# Fitting an antibody to a protein adenylyltransferase

A phenylalanine sits beside a leucine on a helix of our target, a protein adenylyltransferase, offering an oily surface for a binder to cover. The binder here is an antibody Fv, made of heavy and light variable domains. Every structure and binding outcome below is a computed prediction rather than a measurement.

The target, possibly one domain of the full protein: MELEKILETIRRIKPTLEKRYKVKSLALFGSYVRGEQKKTSDVDILVEFSEDADLFDLIALEEFLTEKLGIKVDVVPKNALRSELRESVFREAIKV

The starting antibody: VH: EVTLKESGPALVKPTQTLTLTCTFSGFSLDTPGIIVGWIRQPPGKALEWLANIDGYDLKSYNPSLKNRLTISKDTSKNQVVLTMTNMDPVDTATYYCARTYRQVIDVWGQGTMVTVSS VL: DIQMTQSPSSLSASVGDRVTITCLASEDLDDKLAWYQQKPGKAPKLLIYAADTLQSGVPSRFSGSGSGTDYTLTISSLQPEDFATYYCQQALKDSYTFGGGTKVEIK

Predicted starting complex, target first:
Amino acid sequence: MELEKILETIRRIKPTLEKRYKVKSLALFGSYVRGEQKKTSDVDILVEFSEDADLFDLIALEEFLTEKLGIKVDVVPKNALRSELRESVFREAIKV
Amino acid sequence: EVTLKESGPALVKPTQTLTLTCTFSGFSLDTPGIIVGWIRQPPGKALEWLANIDGYDLKSYNPSLKNRLTISKDTSKNQVVLTMTNMDPVDTATYYCARTYRQVIDVWGQGTMVTVSS
Amino acid sequence: DIQMTQSPSSLSASVGDRVTITCLASEDLDDKLAWYQQKPGKAPKLLIYAADTLQSGVPSRFSGSGSGTDYTLTISSLQPEDFATYYCQQALKDSYTFGGGTKVEIK
């Protein structure tokens, strides 16, 4: 699946993500954005939650996105992004 | 080889706070999708899940025990710590530390027996 | 919250018997169900995940089946080392819920 199709799919389901999965904002980053993905690559998604999220919320969001994309999704909470990675991730991230 | 080992007191008095430490090796909690958690089993009874934590410091708790439980981690020491307040004799159980990947518990510690009595 | 009803709570069987244990969920699990074996004094051991996928190193006499709300663990020919307690666990929702366990005893 190409980057453009991933973005289109996420944009289509974004109202559900906001309403049912506590998503305030999200962005794609990682190998798919850099064009370096392999067949086994995960889709990396940076997420800001609209309220306090717990581990249940993370797991539910990852499962839903994986189902919709047909590719394993790795959700990274924005506030948990390691400080040494922040500049590079924010530079490449594509907001959806 | 992946291992987890529980440590803490074998005997706790009623009303005291229990602190259990899980020391693990062979994996990092910072690996995406890895979860470490706690399950207990009273003697002769069923398994009961207590709490989970991941590398992002996201946590989940058994709703019936949520106000008594705190889970935390120290990634530099490969440790996860469970604190349970206001212990009662009904909390007597073997406490297991376990690793979860994709919501499946694939590695268990050997367990530590905690007895709550006067 | 998802309730897991496991039956029977215990059974007696002889070596060589076919044993069937059932697990009923209060809602559709989408095959996100695991089975564990626990011998006395030992930690549980993963047998089956995703309803029917055998964990590496588990003997082929163990099998899982079912879908939706109804799941089954089958031991095709019971061996002496299979006398244990078996637990199902839902892996769908935000909390892990175990069945009440099935103790398999020697007849």

Numbering runs sequentially along each chain, not by an antibody scheme. Each mutant is built from the parent sequence, meaning the best design so far, and compared with it.

## Heavy D54F + light D94L

Would heavy D54F + light D94L strengthen the grip on the target? No, the predicted grip is far weaker. In the parent, heavy Asp54 rests against target Leu55, and light Asp94 against target Phe56. Hydrophobic replacements sound suitable, but the mutant has no reliable pose to show which causes trouble.

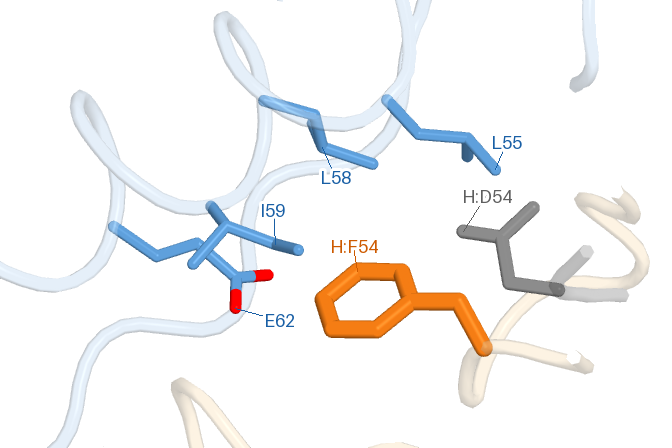
Heavy D54F beside target Leu55, Leu58, Ile59 and Glu62, with the old side chain gray, the new one orange and target residues blue. In every panel, a dashed line is a polar contact in that particular model; the text counts only contacts that most of the models share.

## Heavy K59R + Y61V

Following heavy K59R + Y61V, how does the mutant compare with the parent sequence? It is predicted to bind worse. Heavy Lys59 makes a backbone-to-backbone hydrogen bond with target Leu55, while heavy Tyr61 has no lasting contact. Arginine could keep that bond in principle, so these contacts don't explain the loss, and the mutant's placement is uncertain.

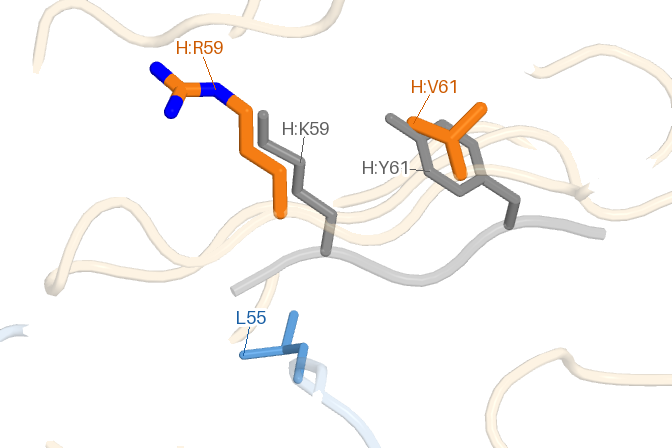
Heavy K59R + Y61V with target Leu55.

## Heavy S60E

What does heavy S60E do to affinity? It lowers predicted affinity sharply. Heavy Ser60 tucks against target Phe56, and a longer, charged glutamate probably cannot fit there. No dependable pose emerges.

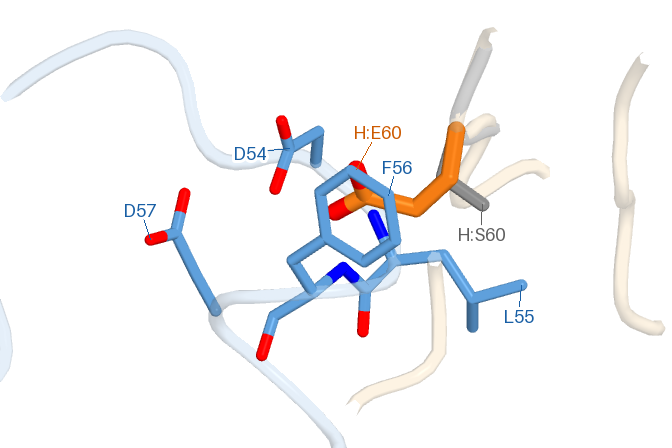
Heavy S60E laid onto the parent's pose, with target Asp54, Leu55, Phe56 and Asp57.

## Heavy Y56N + light D94G

What is the impact of heavy Y56N + light D94G on binding? Strongly negative, the prediction says. Heavy Tyr56 lies across target Leu58, Val76, Pro77 and Ala80, a nonpolar patch that asparagine would probably cover poorly. Glycine meanwhile removes the light-chain side chain touching target Phe56. The mutant finds no clear pose, and either loss could contribute.

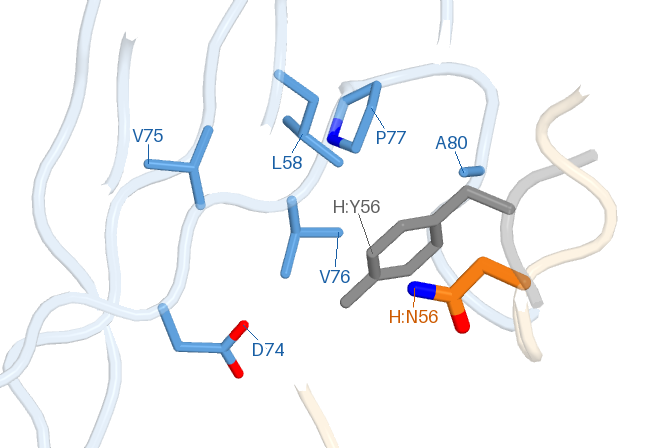
Heavy Y56N with target Leu58, Val76, Pro77 and Ala80.

## Heavy D54E

Would heavy D54E tighten the antibody's hold? No, the modeled hold weakens. Glutamate keeps the negative charge beside target Leu55 and adds length, which may crowd that nonpolar neighbor. The new pose is too uncertain to confirm this.

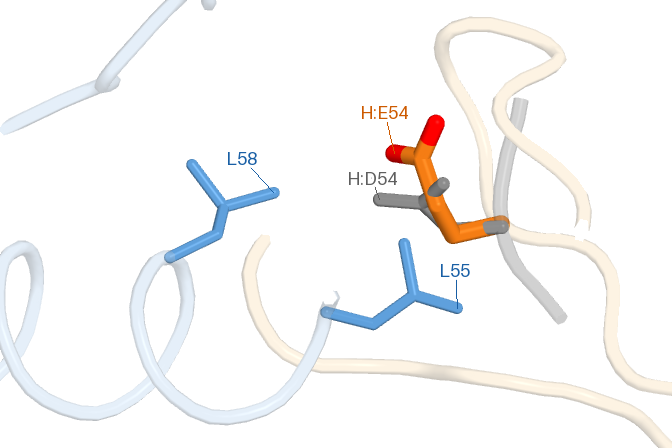
Heavy D54E beside target Leu55 and Leu58.

## Heavy N52S + L58Y

How does heavy N52S + L58Y compare with the parent sequence? It is expected to bind worse. Heavy Asn52 only grazes target Leu55, whereas heavy Leu58 nestles against target Leu55 and Leu58. Tyrosine may disturb this leucine cluster, but there is no trustworthy pose, and the serine could matter too.

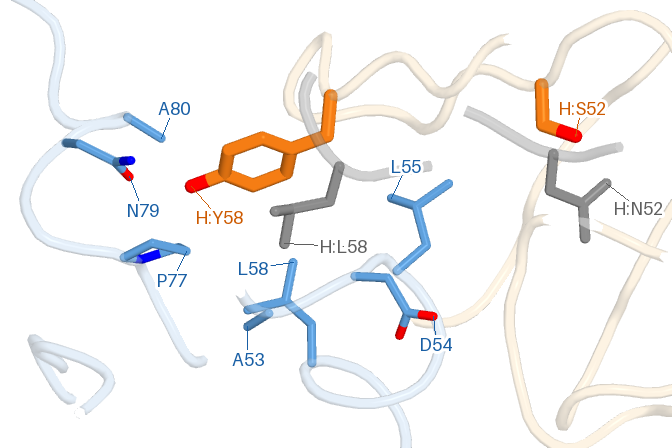
Heavy N52S + L58Y among target residues including Leu55, Leu58, Pro77 and Asn79.

## Heavy Y56N

What does heavy Y56N alone do to affinity? It lowers computed affinity. The pose becomes uncertain, plausibly because a small amide cannot replace the ring covering target Val76 and Pro77. The drop was larger alongside light D94G, suggesting that the glycine carries its own cost.

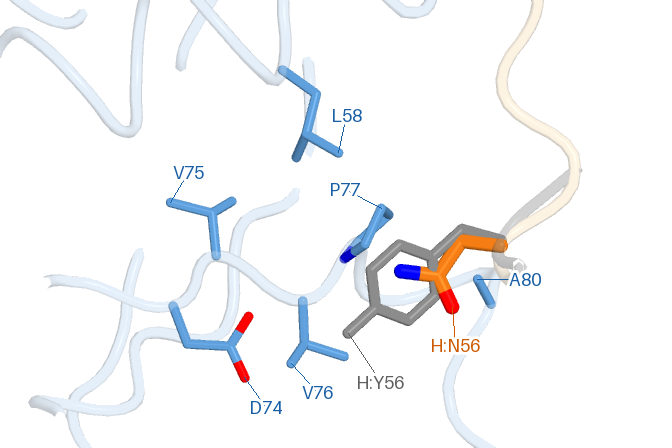
Heavy Y56N laid onto the parent's pose, with target Leu58, Val76, Pro77 and Ala80.

## Heavy I105M + light D94N

How would you describe the impact of heavy I105M + light D94N? Strongly positive for predicted binding. Neither isoleucine nor methionine at heavy 105 steadily touches the target, and light Asn94 only brushes target Phe56, where aspartate sat against it. Elsewhere, heavy Arg102 no longer lies against the similarly charged target Lys72.

Easing that repulsion may help, as may removing a charge beside an aromatic ring, but neither substitution can take sole credit. Both carry forward into the new parent sequence.

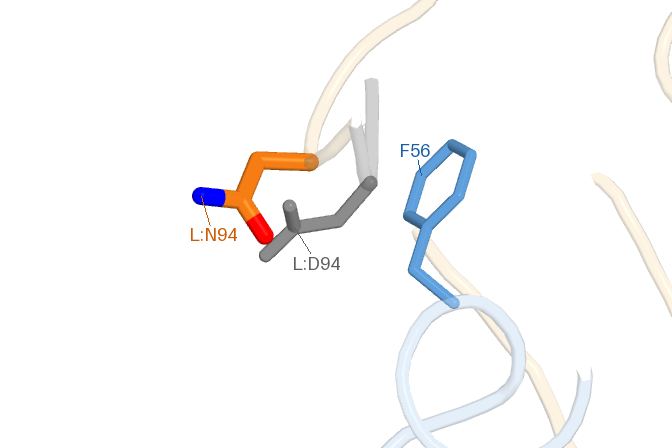
Light D94N beside target Phe56, with the old binder laid onto the new pose.

## Heavy I35G

Would heavy I35G strengthen the grip? No, it greatly weakens the predicted grip. Heavy Ile35 presses against target Leu55 and Ile59. Glycine probably leaves a hole in this hydrophobic contact, and the mutant cannot be placed reliably.

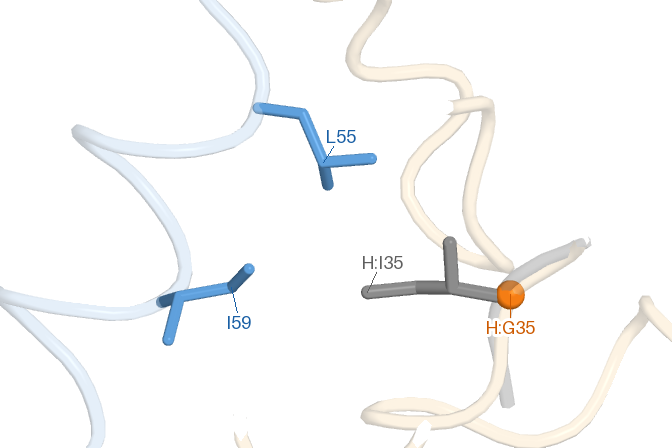
Heavy I35G laid onto the parent's pose, with target Leu55 and Ile59.

## Heavy Y56R + L58Y

Following heavy Y56R + L58Y, how does binding compare? It is predicted to be far worse than the parent's. Heavy Arg56 still touches target Leu58, and gains a salt bridge to target Glu62 and a hydrogen bond to the backbone of target Val75. However, it gives up target Val76, Pro77 and Ala80.

Heavy Tyr58 keeps the leucine's partners, adds target Ala53 and Asp54, and hydrogen-bonds to target Asn79. The new contacts apparently fail to make up for the original fit, though either substitution could be responsible.

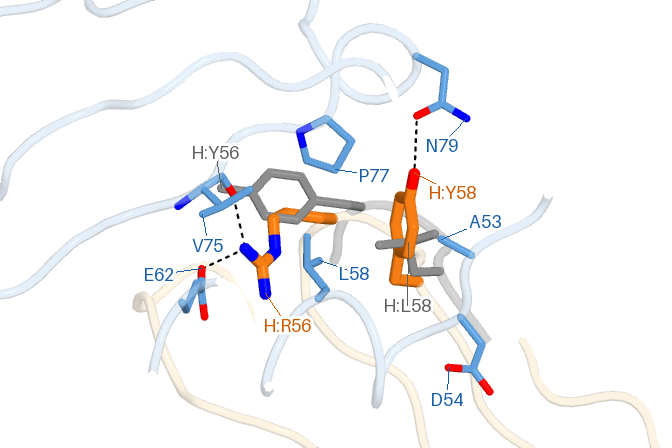
Heavy Y56R + L58Y with target Ala53, Asp54, Leu58, Glu62, Val75, Pro77 and Asn79.

## Heavy Y56K

What does heavy Y56K do to affinity? It lowers modeled affinity. The lysine forms salt bridges with target Glu62 and Asp74 and still touches target Val76, but loses target Leu58, Pro77 and Ala80. Charged groups must shed water to pair up, so the bridges may be worth less than the ring's packing.

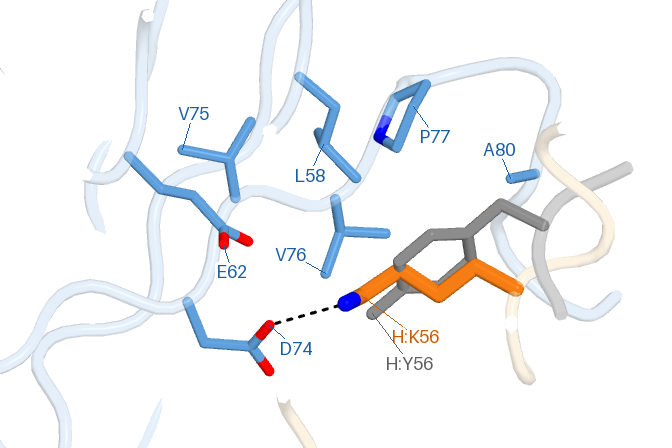
Heavy Y56K with target Leu58, Glu62, Asp74, Val76, Pro77 and Ala80.

## Light S95D

What is the impact of light S95D on binding? Negative, by prediction. Serine and aspartate both merely skim target Phe56, and the losses appear elsewhere. Light Tyr96 leaves target Phe56, light Lys32 loses its salt bridge to target Glu63, and heavy Tyr56 leaves target Leu58. The added charge may shift how the antibody sits.

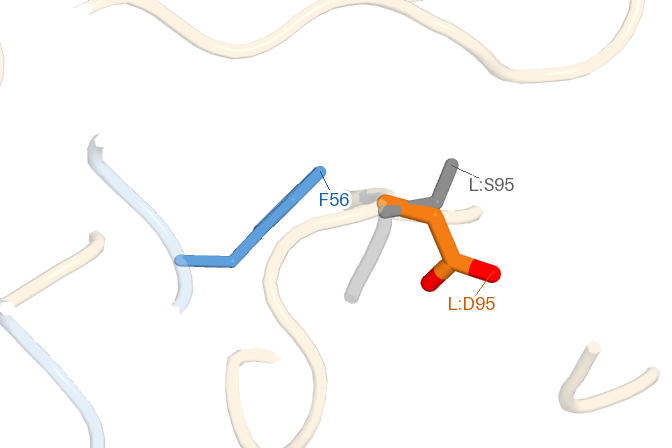
Light S95D beside target Phe56, with the old binder laid onto the new pose.

## Heavy P32S + Y56K

Would heavy P32S + Y56K improve the hold? No, the computed hold is weaker. Heavy Pro32 hardly reaches target Asp74, while serine hydrogen-bonds to target Lys72 and Asp74. Heavy Lys56 again pairs with target Glu62 and Asp74 and touches target Val76, now also bonding to the backbone of target Val75. Even these polar gains seem unable to replace the tyrosine.

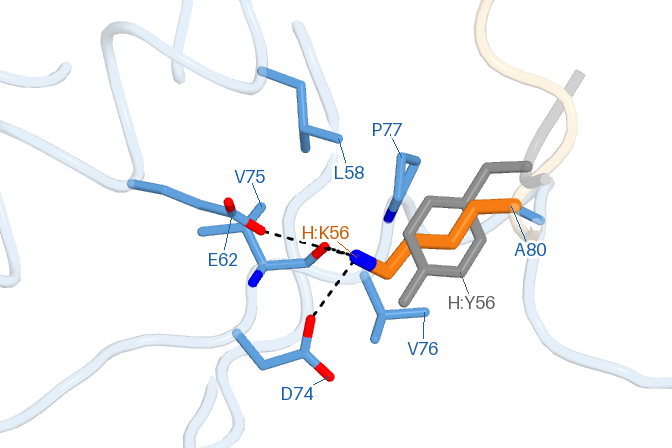
Heavy Y56K with target Glu62, Asp74, Val75, Val76 and Pro77.

## Heavy D54N

After heavy D54N, how does the mutant compare with the parent sequence? It is predicted to bind better. Asparagine keeps the contact with target Leu55, although heavy Tyr56 slips off target Leu58. Removing charge beside a nonpolar surface without adding bulk is the likely benefit, consistent with glutamate's poorer showing here. This mutant becomes the parent sequence.

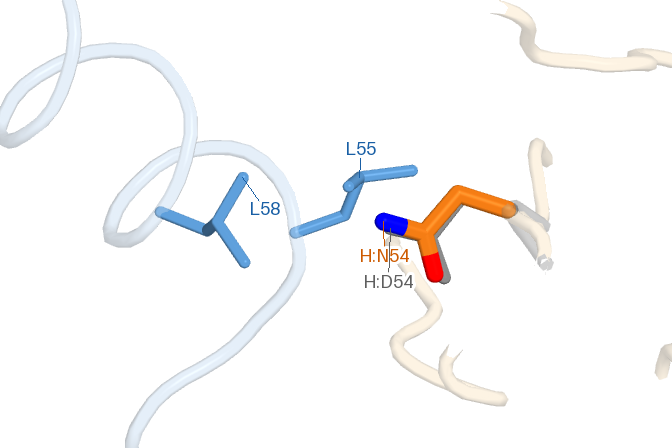
Heavy D54N beside target Leu55 and Leu58.

## Heavy Q103M + light N94M

What does heavy Q103M + light N94M do to affinity? It lowers expected affinity. Heavy Met103 meets target Ile59 as glutamine did. Light Met94 goes beyond asparagine's glancing contact to cover target Leu55, Phe56 and Ile59, but light Tyr96 loses target Phe56. The methionine may displace a better partner, though the two substitutions aren't tested separately.

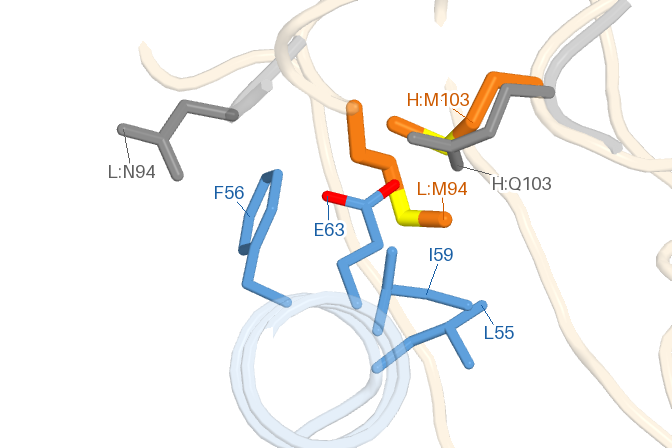
Heavy Q103M + light N94M with target Leu55, Phe56, Ile59 and Glu63, with the old binder laid onto the new pose.

## What this target wants

The best design carries heavy D54N + I105M and light D94N. Its interface is modeled with confidence, and it is predicted to bind far better than the start.

Its sequence: VH: EVTLKESGPALVKPTQTLTLTCTFSGFSLDTPGIIVGWIRQPPGKALEWLANINGYDLKSYNPSLKNRLTISKDTSKNQVVLTMTNMDPVDTATYYCARTYRQVMDVWGQGTMVTVSS VL: DIQMTQSPSSLSASVGDRVTITCLASEDLDDKLAWYQQKPGKAPKLLIYAADTLQSGVPSRFSGSGSGTDYTLTISSLQPEDFATYYCQQALKNSYTFGGGTKVEIK

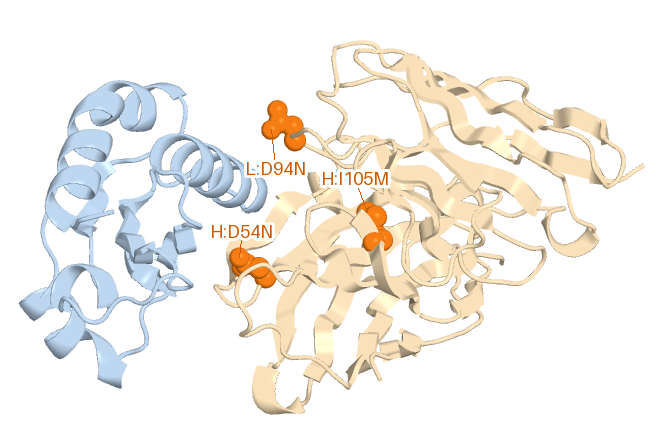
The final complex, with the target pale blue, the binder pale orange and side chains that differ from the start as orange spheres.

The predictions favor a snug, largely uncharged cover over target Leu55, Phe56 and Ile59. Heavy Ile35 and Leu58 supply aliphatic packing, heavy Gln103 meets target Ile59, and heavy Trp49 and light Tyr96 bring aromatic rings to target Phe56. The backbone of heavy Lys59 and the small heavy Ser60 hydrogen-bond to the target's backbone.

At heavy 56, they favor tyrosine over asparagine or lysine for covering target Val76, Pro77 and Ala80. A compact, neutral asparagine suits heavy 54 and perhaps light 94, whose gain comes paired with heavy Met105. The final salt bridges flank this core, joining heavy Asp30 to target Arg82 and light Lys32 to target Glu63.

The predictions disfavor acidic side chains near target Leu55 and Phe56, stripping the side chain from heavy 35, and trading aromatic packing for extra polar contacts.